A tyrosine on a loop of Immunity protein 70, from Lachnospiraceae, offers a binder an aromatic ring to lean on, close to a second loop rich in aspartates. Here an 84-residue minibinder is mutated against that surface. The structures and the changes in binding all come from computer prediction, with nothing measured in the lab.

Target (possibly a single domain): MELYLAKTLDGMKKYGPIYDLSMEPAERVESYQFGFEENEWLLDNVIDGINAECDTLLDDGDYDFISADKCKALKDYLKKMDKSMIPSEYHEVIQKLIEFSDKAIEYGTGMAIDL

Starting binder: QKAREERIRLKIEELKELHDEYSEELNKYEKKNAPLVEEIKELLTEEFEEAIKLFEENGKIGRFMIEFGKFHDFLLDIIEKYSQ

Here is the predicted structure of the unmutated complex.
């Protein structure tokens, strides 16, 4: 399970609403790998809220791209989560989601989530 | 469960839109080689219809859209090569 952040989309093909970031080199795409426990926790606690607030279609076992224009809503949703309600072992994946959404806005690109 | 069914429905609509776009792009070559264009459009539609049948319950439509787009690009290269 991975997060991808596009530093650039130049020269990438778009397939409907999706860019495939998974095969890009590190100078073009930053990645963050997370484990099964984090994935299950995100699916149980976070993904439905992201979909509702950001108008996204994230799903278990699927690859989804989130364009920069949706990343502000994503960042805002994640930042308003009550940190005291998040077990410490999941703080890093939440921080990475926030970091990637913020950088996607800065770059004018987007991010992908492979759950 | 109802929310997931709605997500799958919306992703299928995105795939339908992509299929329509690819079909329209192929139509631009019809004057040059109509029999080839019609055969290629049929192949594209068959792949799309098989995918819809497989993915209505499992939800891996985003992964398929990448593969479907690459298939269309390959077919378009063939048409461009053999159309005048």
């Amino acid at each position: 399970m991975e997060l991808y952040l596009a530093k650039t989309l130049d020269g990438m093909k778009k397939y409907g609403p999706i860019y495939d970031l998974s095969m890009e080199p590190a100078e073009r795409v930053e990645s963050y790998q997370f484990g099964f426990e984090e994935n299950e926790w995100l699916l149980d606690n976070v993904i439905d809220g992201i979909n509702a607030e950001c108008d996204t279609l994230l799903d278990d076992g699927d690859y989804d791209f989130i364009s920069a224009d949706k990343c502000k809503a994503l960042k805002d949703y994640l930042k308003k989560m009550d940190k005291s309600m998040i077990p410490s072992e999941y703080h890093e994946v939440i921080q990475k989601l926030i970091e990637f959404s913020d950088k996607a806005i800065e770059y004018g690109t987007g991010m992908a989530i492979d759950l | 469960q109802k929310a997931r069914e709605e997500r799958i429905r919306l992703k299928i609509e995105e795939l339908k839109e992509l299929h329509d776009e690819y079909s329209e792009e192929l139509n631009k070559y019809e004057k040059k080689n109509a029999p080839l264009v019609e055969e290629i459009k049929e192949l594209l539609t068959e792949e799309f219809e098989e995918a819809i049948k497989l993915f209505e319950e499992n939800g891996k439509i985003g992964r398929f859209m990448i593969e479907f787009g690459k298939f269309h690009d390959f077919l378009l290269d063939i048409i461009e090569k053999y159309s005048q």

That tyrosine is the target's Y15, and the acidic loop runs from D55 to D62. The binder meets both with helices 1 and 3. Each mutant is made from the baseline, the best design so far, which is initially the starting binder.

## Mutant 1

The mutations are Y22→S + I61→V + G69→K + D73→I. Y22, in helix 1, grazes the target's Y15. In helix 3, so does G69, while I61 makes a backbone hydrogen bond to the target's D62 and D73 forms a salt bridge with its K13. Predicted status: affinity diminished versus the baseline.

K69 and I73 rest on the target's Y15 and V61 adds its L57, but S22 loses touch and the K13 bridge disappears. The new packing may not repay those losses.

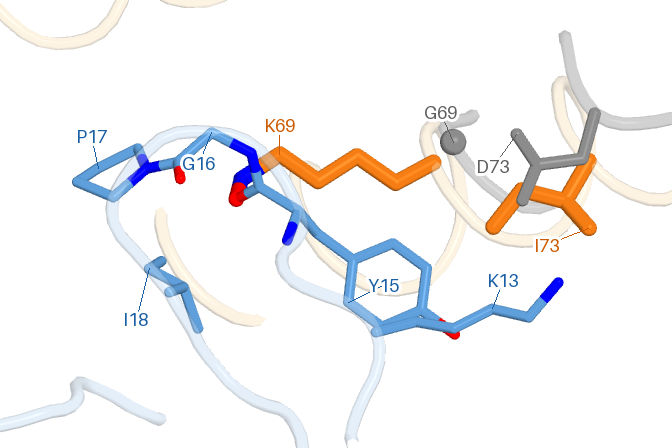
D73→I and G69→K near the target's K13 and Y15, with old side chains gray, new ones orange and target residues blue. Only one of the repeated predictions is pictured each time, with dashes for its possible hydrogen bonds; the description keeps to bonds found in a majority of the models.

## Mutant 2

R7→K shortens a helix 1 side chain that bridges to the target's D48 and D59, lies against L57 and hydrogen-bonds to L58's backbone. In this mutant, the modelled bond with the target is weaker than in the baseline.

K7 keeps L57 and finds the target's backbone at N51 and T56, but makes no salt bridge. Arginine's broader charged tip may suit this arrangement better.

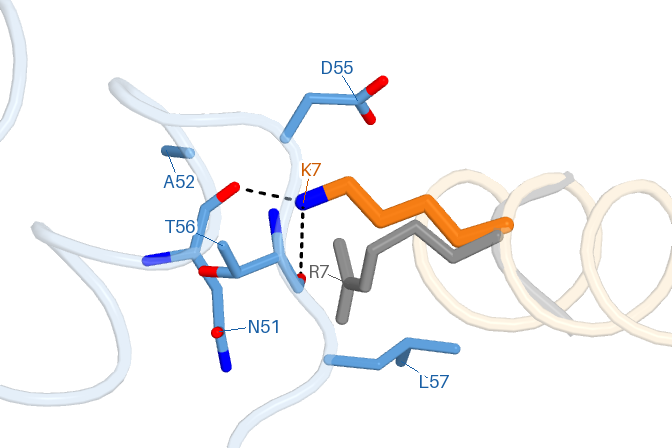
R7→K near the target's N51, T56 and L57, with the old binder laid onto the new pose.

## Mutant 3

Next comes R7→Y + K60→I + G62→E + K70→E. Besides R7, this replaces loop residue K60, which brushes the target's G61 and D62, and in helix 3, G62, backbone-bonded to the target's D62, and K70, paired with its D20. This binder is predicted to underperform the baseline badly.

No reliable complex emerges. Removing three positive charges and adding two negative ones plausibly repels this acidic surface.

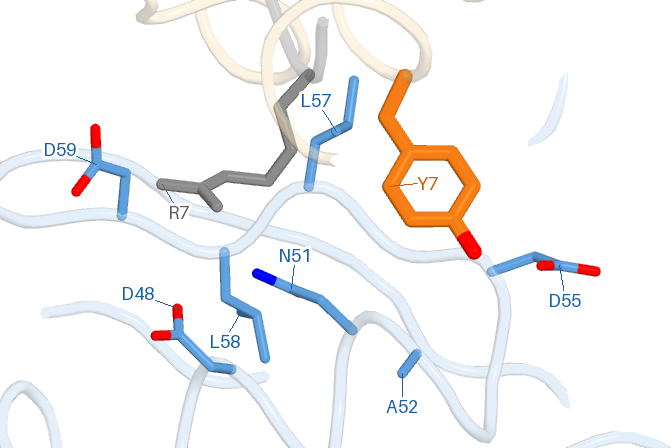
R7→Y by the target's D48, L57 and D59.

## Mutant 4

R4→Q neutralizes a helix 1 residue that forms a salt bridge with the target's D59. Against the target, the mutant shows a computed loss in affinity.

Q4 only skims the target's L57, and R7 also lets go of D59. That aspartate probably needs a positive partner.

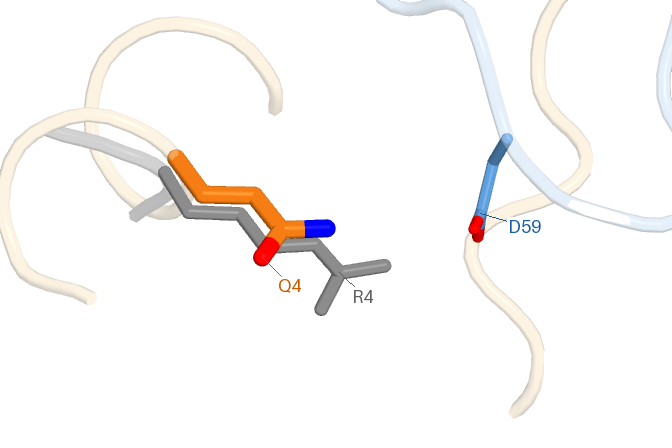
R4→Q and the target's D59, with the old binder laid onto the new pose.

## Mutant 5

R63→K alters a helix 3 residue that bridges to the target's D114 and hydrogen-bonds with G61 and D62. Predicted status: affinity roughly retained, and the baseline stays.

K63 preserves these bonds and nestles against the target's Y63. Positive charge seems to matter more here than which side chain supplies it.

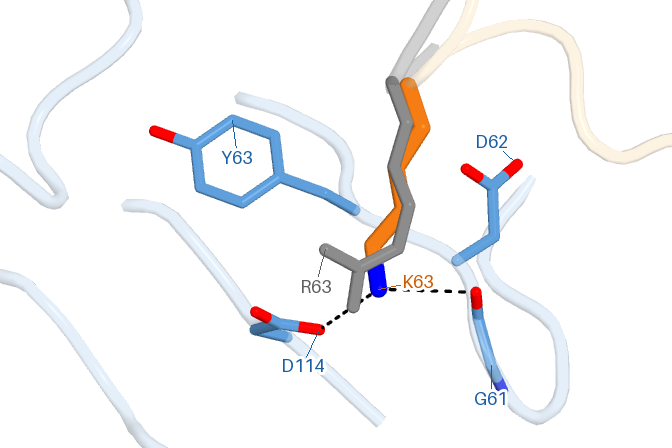
R63→K among the target's G61, D62, Y63 and D114.

## Mutant 6

R4→Y puts an aromatic ring in place of the arginine paired with the target's D59. The mutant's bond with the target is predicted to be weaker than the baseline's.

Y4 makes no lasting contact. As with glutamine, the missing charge is the likely cause.

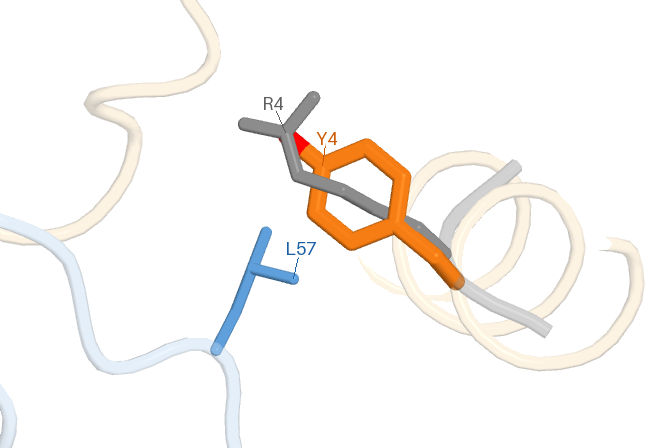
R4→Y near the target's L57, with the old binder laid onto the new pose.

## Mutant 7

I66→L changes the helix 3 residue seated among the target's Y15, I18, D20 and Y63. The binder with leucine about matches the baseline in predicted affinity and is not kept.

L66 touches the same residues, suggesting that this largely nonpolar patch accepts either branching pattern at this size.

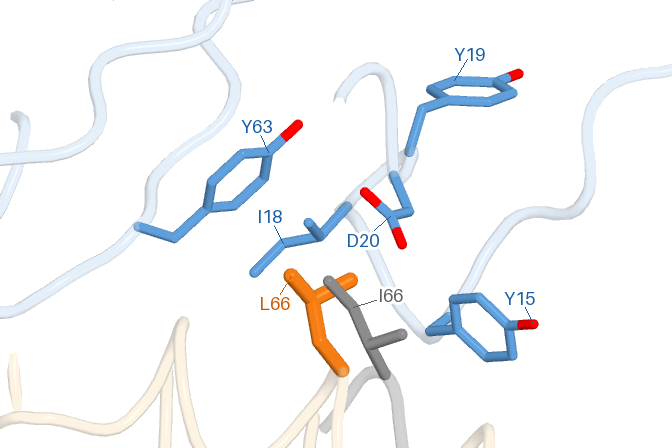
I66→L among the target's Y15, I18, D20 and Y63.

## Mutant 8

This mutant carries L10→W + L18→S + Y22→K + M65→I. In helix 1, L10 lies on the target's L57, L18 on its Y15 and G16, and Y22 at the edge of Y15. M65, in helix 3, covers the target's P17 and I18. The computed result is a loss in affinity.

I65 adds contact with the target's Y15, but W10 and K22 have no steady partner and S18 hardly reaches G16. Thinner nonpolar packing along helix 1 may be responsible.

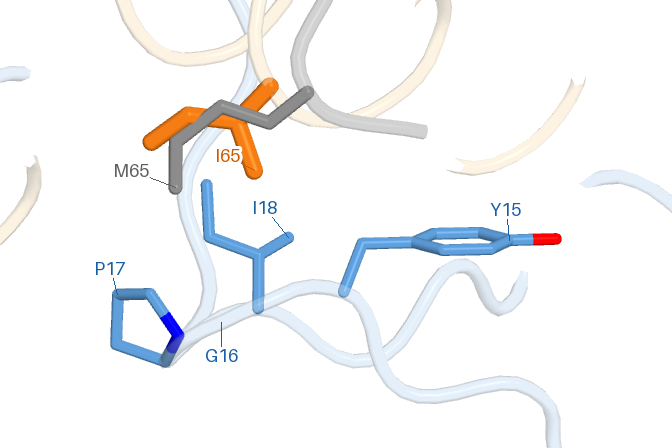
M65→I beside the target's Y15, P17 and I18.

## Mutant 9

R7→K + L10→I + K60→S + I66→D changes two residues on the target's L57, the loop lysine near its D62, and the isoleucine between its Y15 and Y63. Predicted status: affinity greatly diminished versus the baseline.

The model cannot place this binder with confidence. D66 is a suspect, since it would bury a negative charge beside the target's D20, but it is not tested alone.

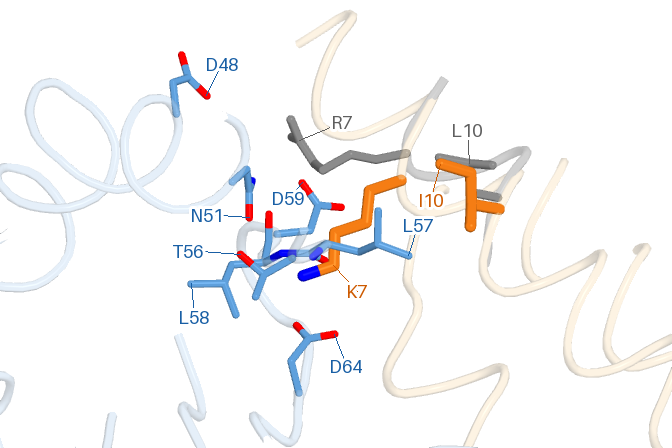
R7→K and L10→I near the target's D48, L57 and D59, with the mutant laid onto the earlier design's pose.

## Mutant 10

L18→I reshapes the helix 1 side chain resting on the target's Y15 and G16. Here the modelled bond with the target is weaker than in the baseline.

The binder's I18 keeps G16 but loses Y15. Isoleucine branches closer to the backbone, which may worsen both its fit and the helix's stability.

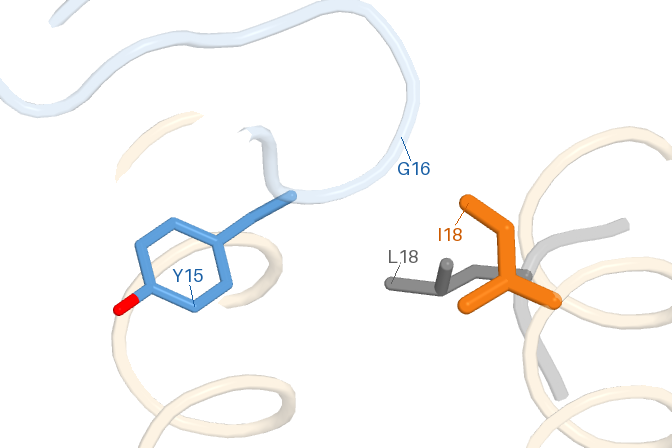
L18→I beside the target's Y15 and G16.

## Mutant 11

The set is Y22→F + G59→A + I66→M + D73→H. Y22 and I66 touch the target's Y15, loop residue G59 skirts its D59 and D62, and D73 pairs with its K13. This binder is expected to fall far short of the baseline.

M66 and F22 both miss the target's Y15. H73 touches Y15 and K13 without a salt bridge, and A59 remains marginal. These losses may add up, and alanine could also strain a loop built around glycine.

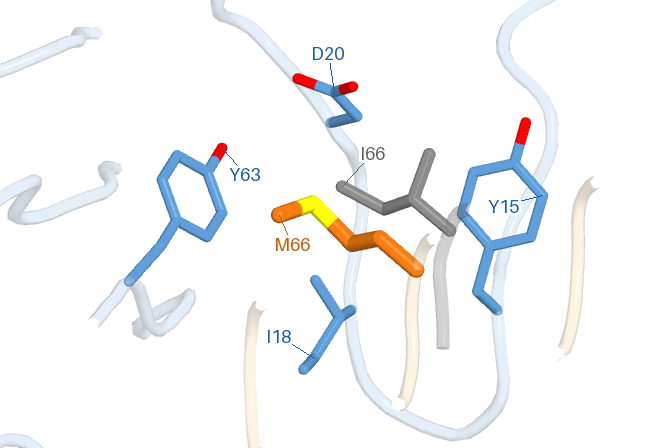
I66→M among the target's Y15, I18, D20 and Y63.

## Mutant 12

Y22→P replaces a helix 1 residue that has only glancing contact with the target's Y15. The computed outcome is a large loss in affinity.

No dependable pose is found. So light a contact hardly explains this. More likely proline, lacking a backbone hydrogen to donate, disrupts the helix.

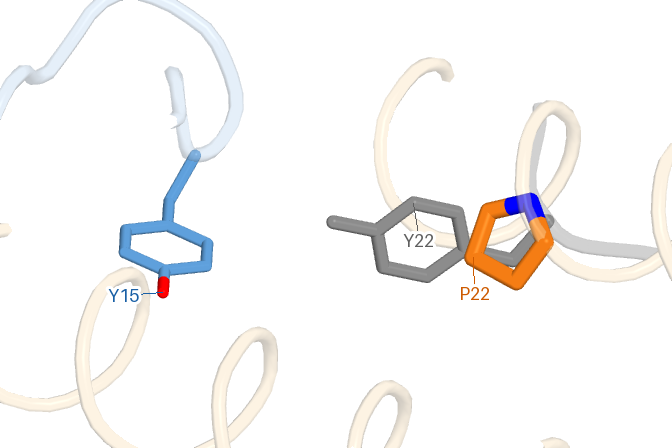
Y22→P near the target's Y15.

## Mutant 13

L18→A + Y22→F + M65→I + I66→F remodels the binder's cover over the target's loop from Y15 to I18. Predicted status: affinity far below the baseline.

The binder's placement is uncertain. A18 may leave a gap while F66 crowds its patch, though their effects cannot be separated.

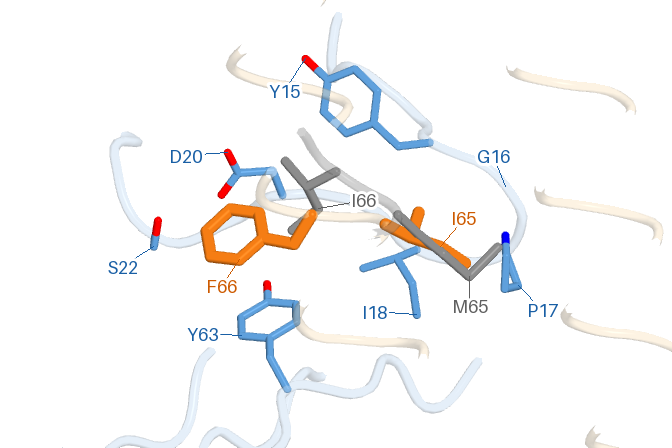
I66→F and M65→I near the target's Y15, P17, I18 and Y63.

## Mutant 14

Here the mutations are R7→K + K11→M + I52→K + R63→K. R7 bridges to the target's D48 and D59, and R63 to its D114. K11, in helix 1, touches the target's L57 and bridges to D62 and D64, while I52, in helix 2, has no steady contact. The predicted bond with the target is stronger than in the baseline, so all four are carried forward.

M11 gives up the salt bridges and settles on the target's P17 and I18. K7 moves to the target's D55, despite the like charge of the target's K70 nearby, and the binder's R4, I8 and I61 close on L57. K63 keeps its bridge, and K52 stays clear. Since R7→K alone lowers predicted affinity and R63→K is neutral, nonpolar packing by M11 is an appealing explanation, but no mutant isolates it.

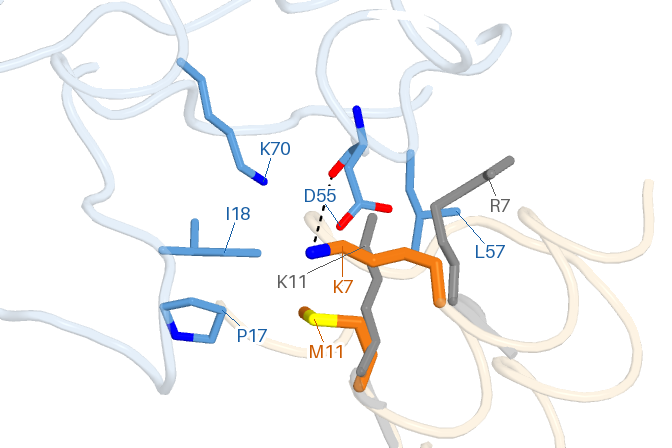
R7→K and K11→M near the target's P17, I18, D55 and L57, with the old binder laid onto the new pose.

## Mutant 15

H72→A trims a helix 3 residue that has no stable contact with the target. This binder is predicted to outbind the baseline and replaces it.

A72 makes no contact either. The binder's K70 regains the target's Y15, while D73 loses packing on K13. Alanine favors helices, so the benefit may be indirect.

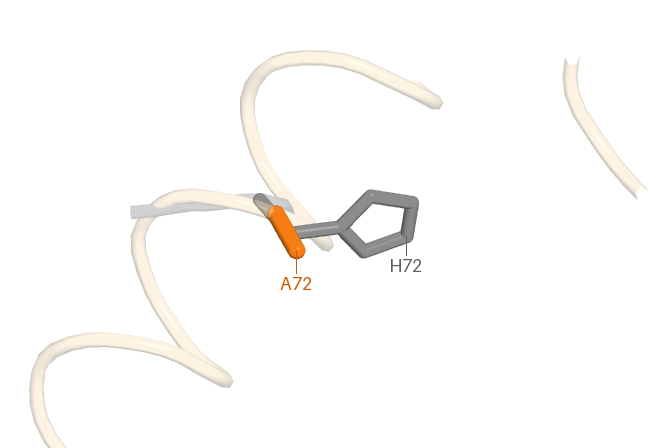
H72→A, with no target residue close enough to draw.

## Mutant 16

L18→I is tried on the new baseline, where L18 leans on the target's Y15. The mutant shows a computed loss in affinity.

This time isoleucine keeps Y15, so the contacts do not explain the drop. A subtler cost in shape or helix stability would fit both tests.

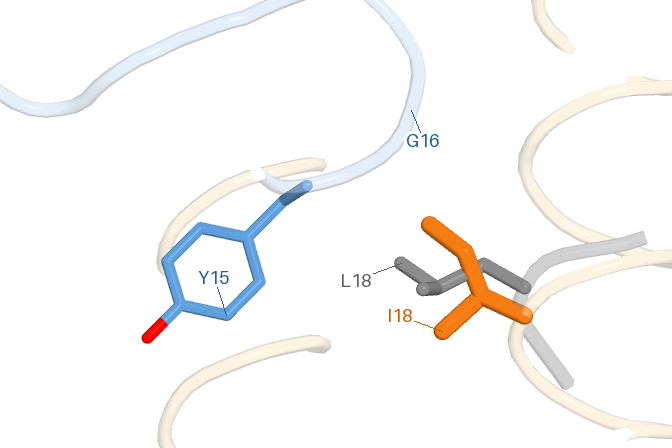
L18→I next to the target's Y15 and G16.

## Mutant 17

L10→R charges a helix 1 position that now has no steady partner. Predicted status: affinity about level with the baseline, which stays.

R10 forms a salt bridge with the target's D55. An exposed ion pair often gains little, because water already serves both charges well.

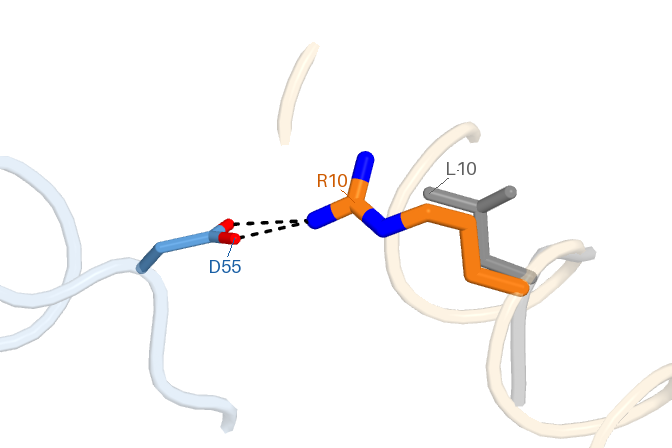
L10→R by the target's D55.

## Mutant 18

The mutations are R4→F + E14→P + K63→E + G69→A. R4 and K63 bridge to the target's D59 and D114, E14 in helix 1 rests on its P17, and G69 grazes its Y15. The modelled bond with the target is far weaker than in the baseline.

No trustworthy complex results. A lost charge, a reversed charge and a proline within a helix could each contribute.

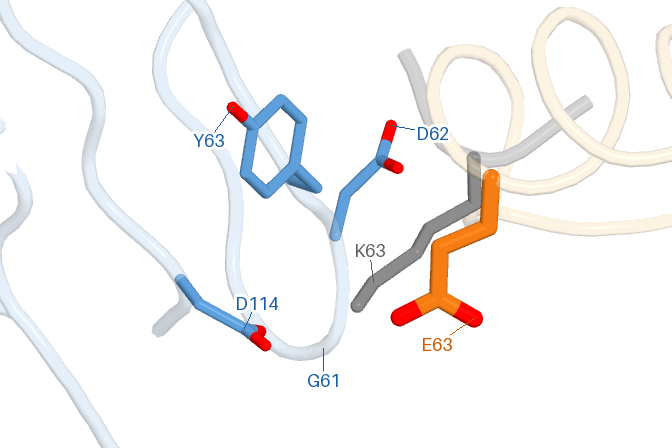
K63→E near the target's D62, Y63 and D114.

## What the target wants

The best design is mutant 15, with R7→K + K11→M + I52→K + R63→K + H72→A. Its interface is confidently modelled, and its predicted binding is far better than the starting binder's.

Final binder: QKAREEKIRLMIEELKELHDEYSEELNKYEKKNAPLVEEIKELLTEEFEEAKKLFEENGKIGKFMIEFGKFADFLLDIIEKYSQ

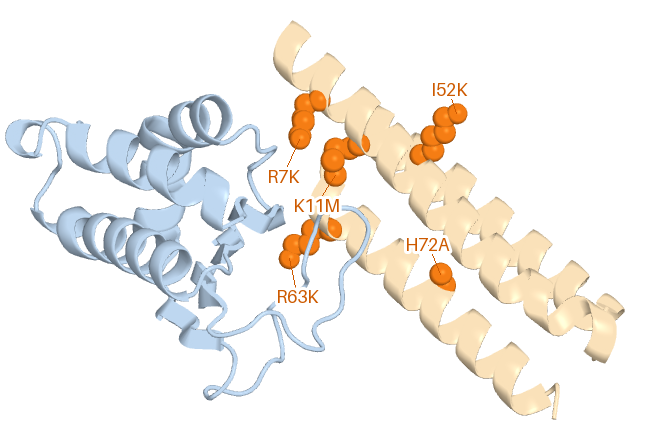
The final complex, with the target pale blue, the binder pale orange and side chains that differ from the start as orange spheres.

The predictions favor nonpolar cover for the target's Y15, P17 and I18: leucine at binder position 18, isoleucine or leucine at 66, and, less certainly, methionine at 11 and 65. The binder's I8 and I61 enclose the target's L57, and the backbone at 61 to 63 hydrogen-bonds with the target's D62.

Around this core, they favor arginine at 4 for the target's D59 and arginine or lysine at 63 for its D114. In the best model, the binder's K7, K70 and D73 also pair with the target's D55, D20 and K13, respectively, although K7 helps, if at all, only alongside other mutations. Away from the interface, alanine is preferred to histidine at 72.

The predictions argue against a neutral residue at 4, isoleucine at 18 and proline within helix 1. On the weaker evidence of combined mutations, they also disfavor acidic side chains facing the target's aspartates and a bulky or charged residue at 66.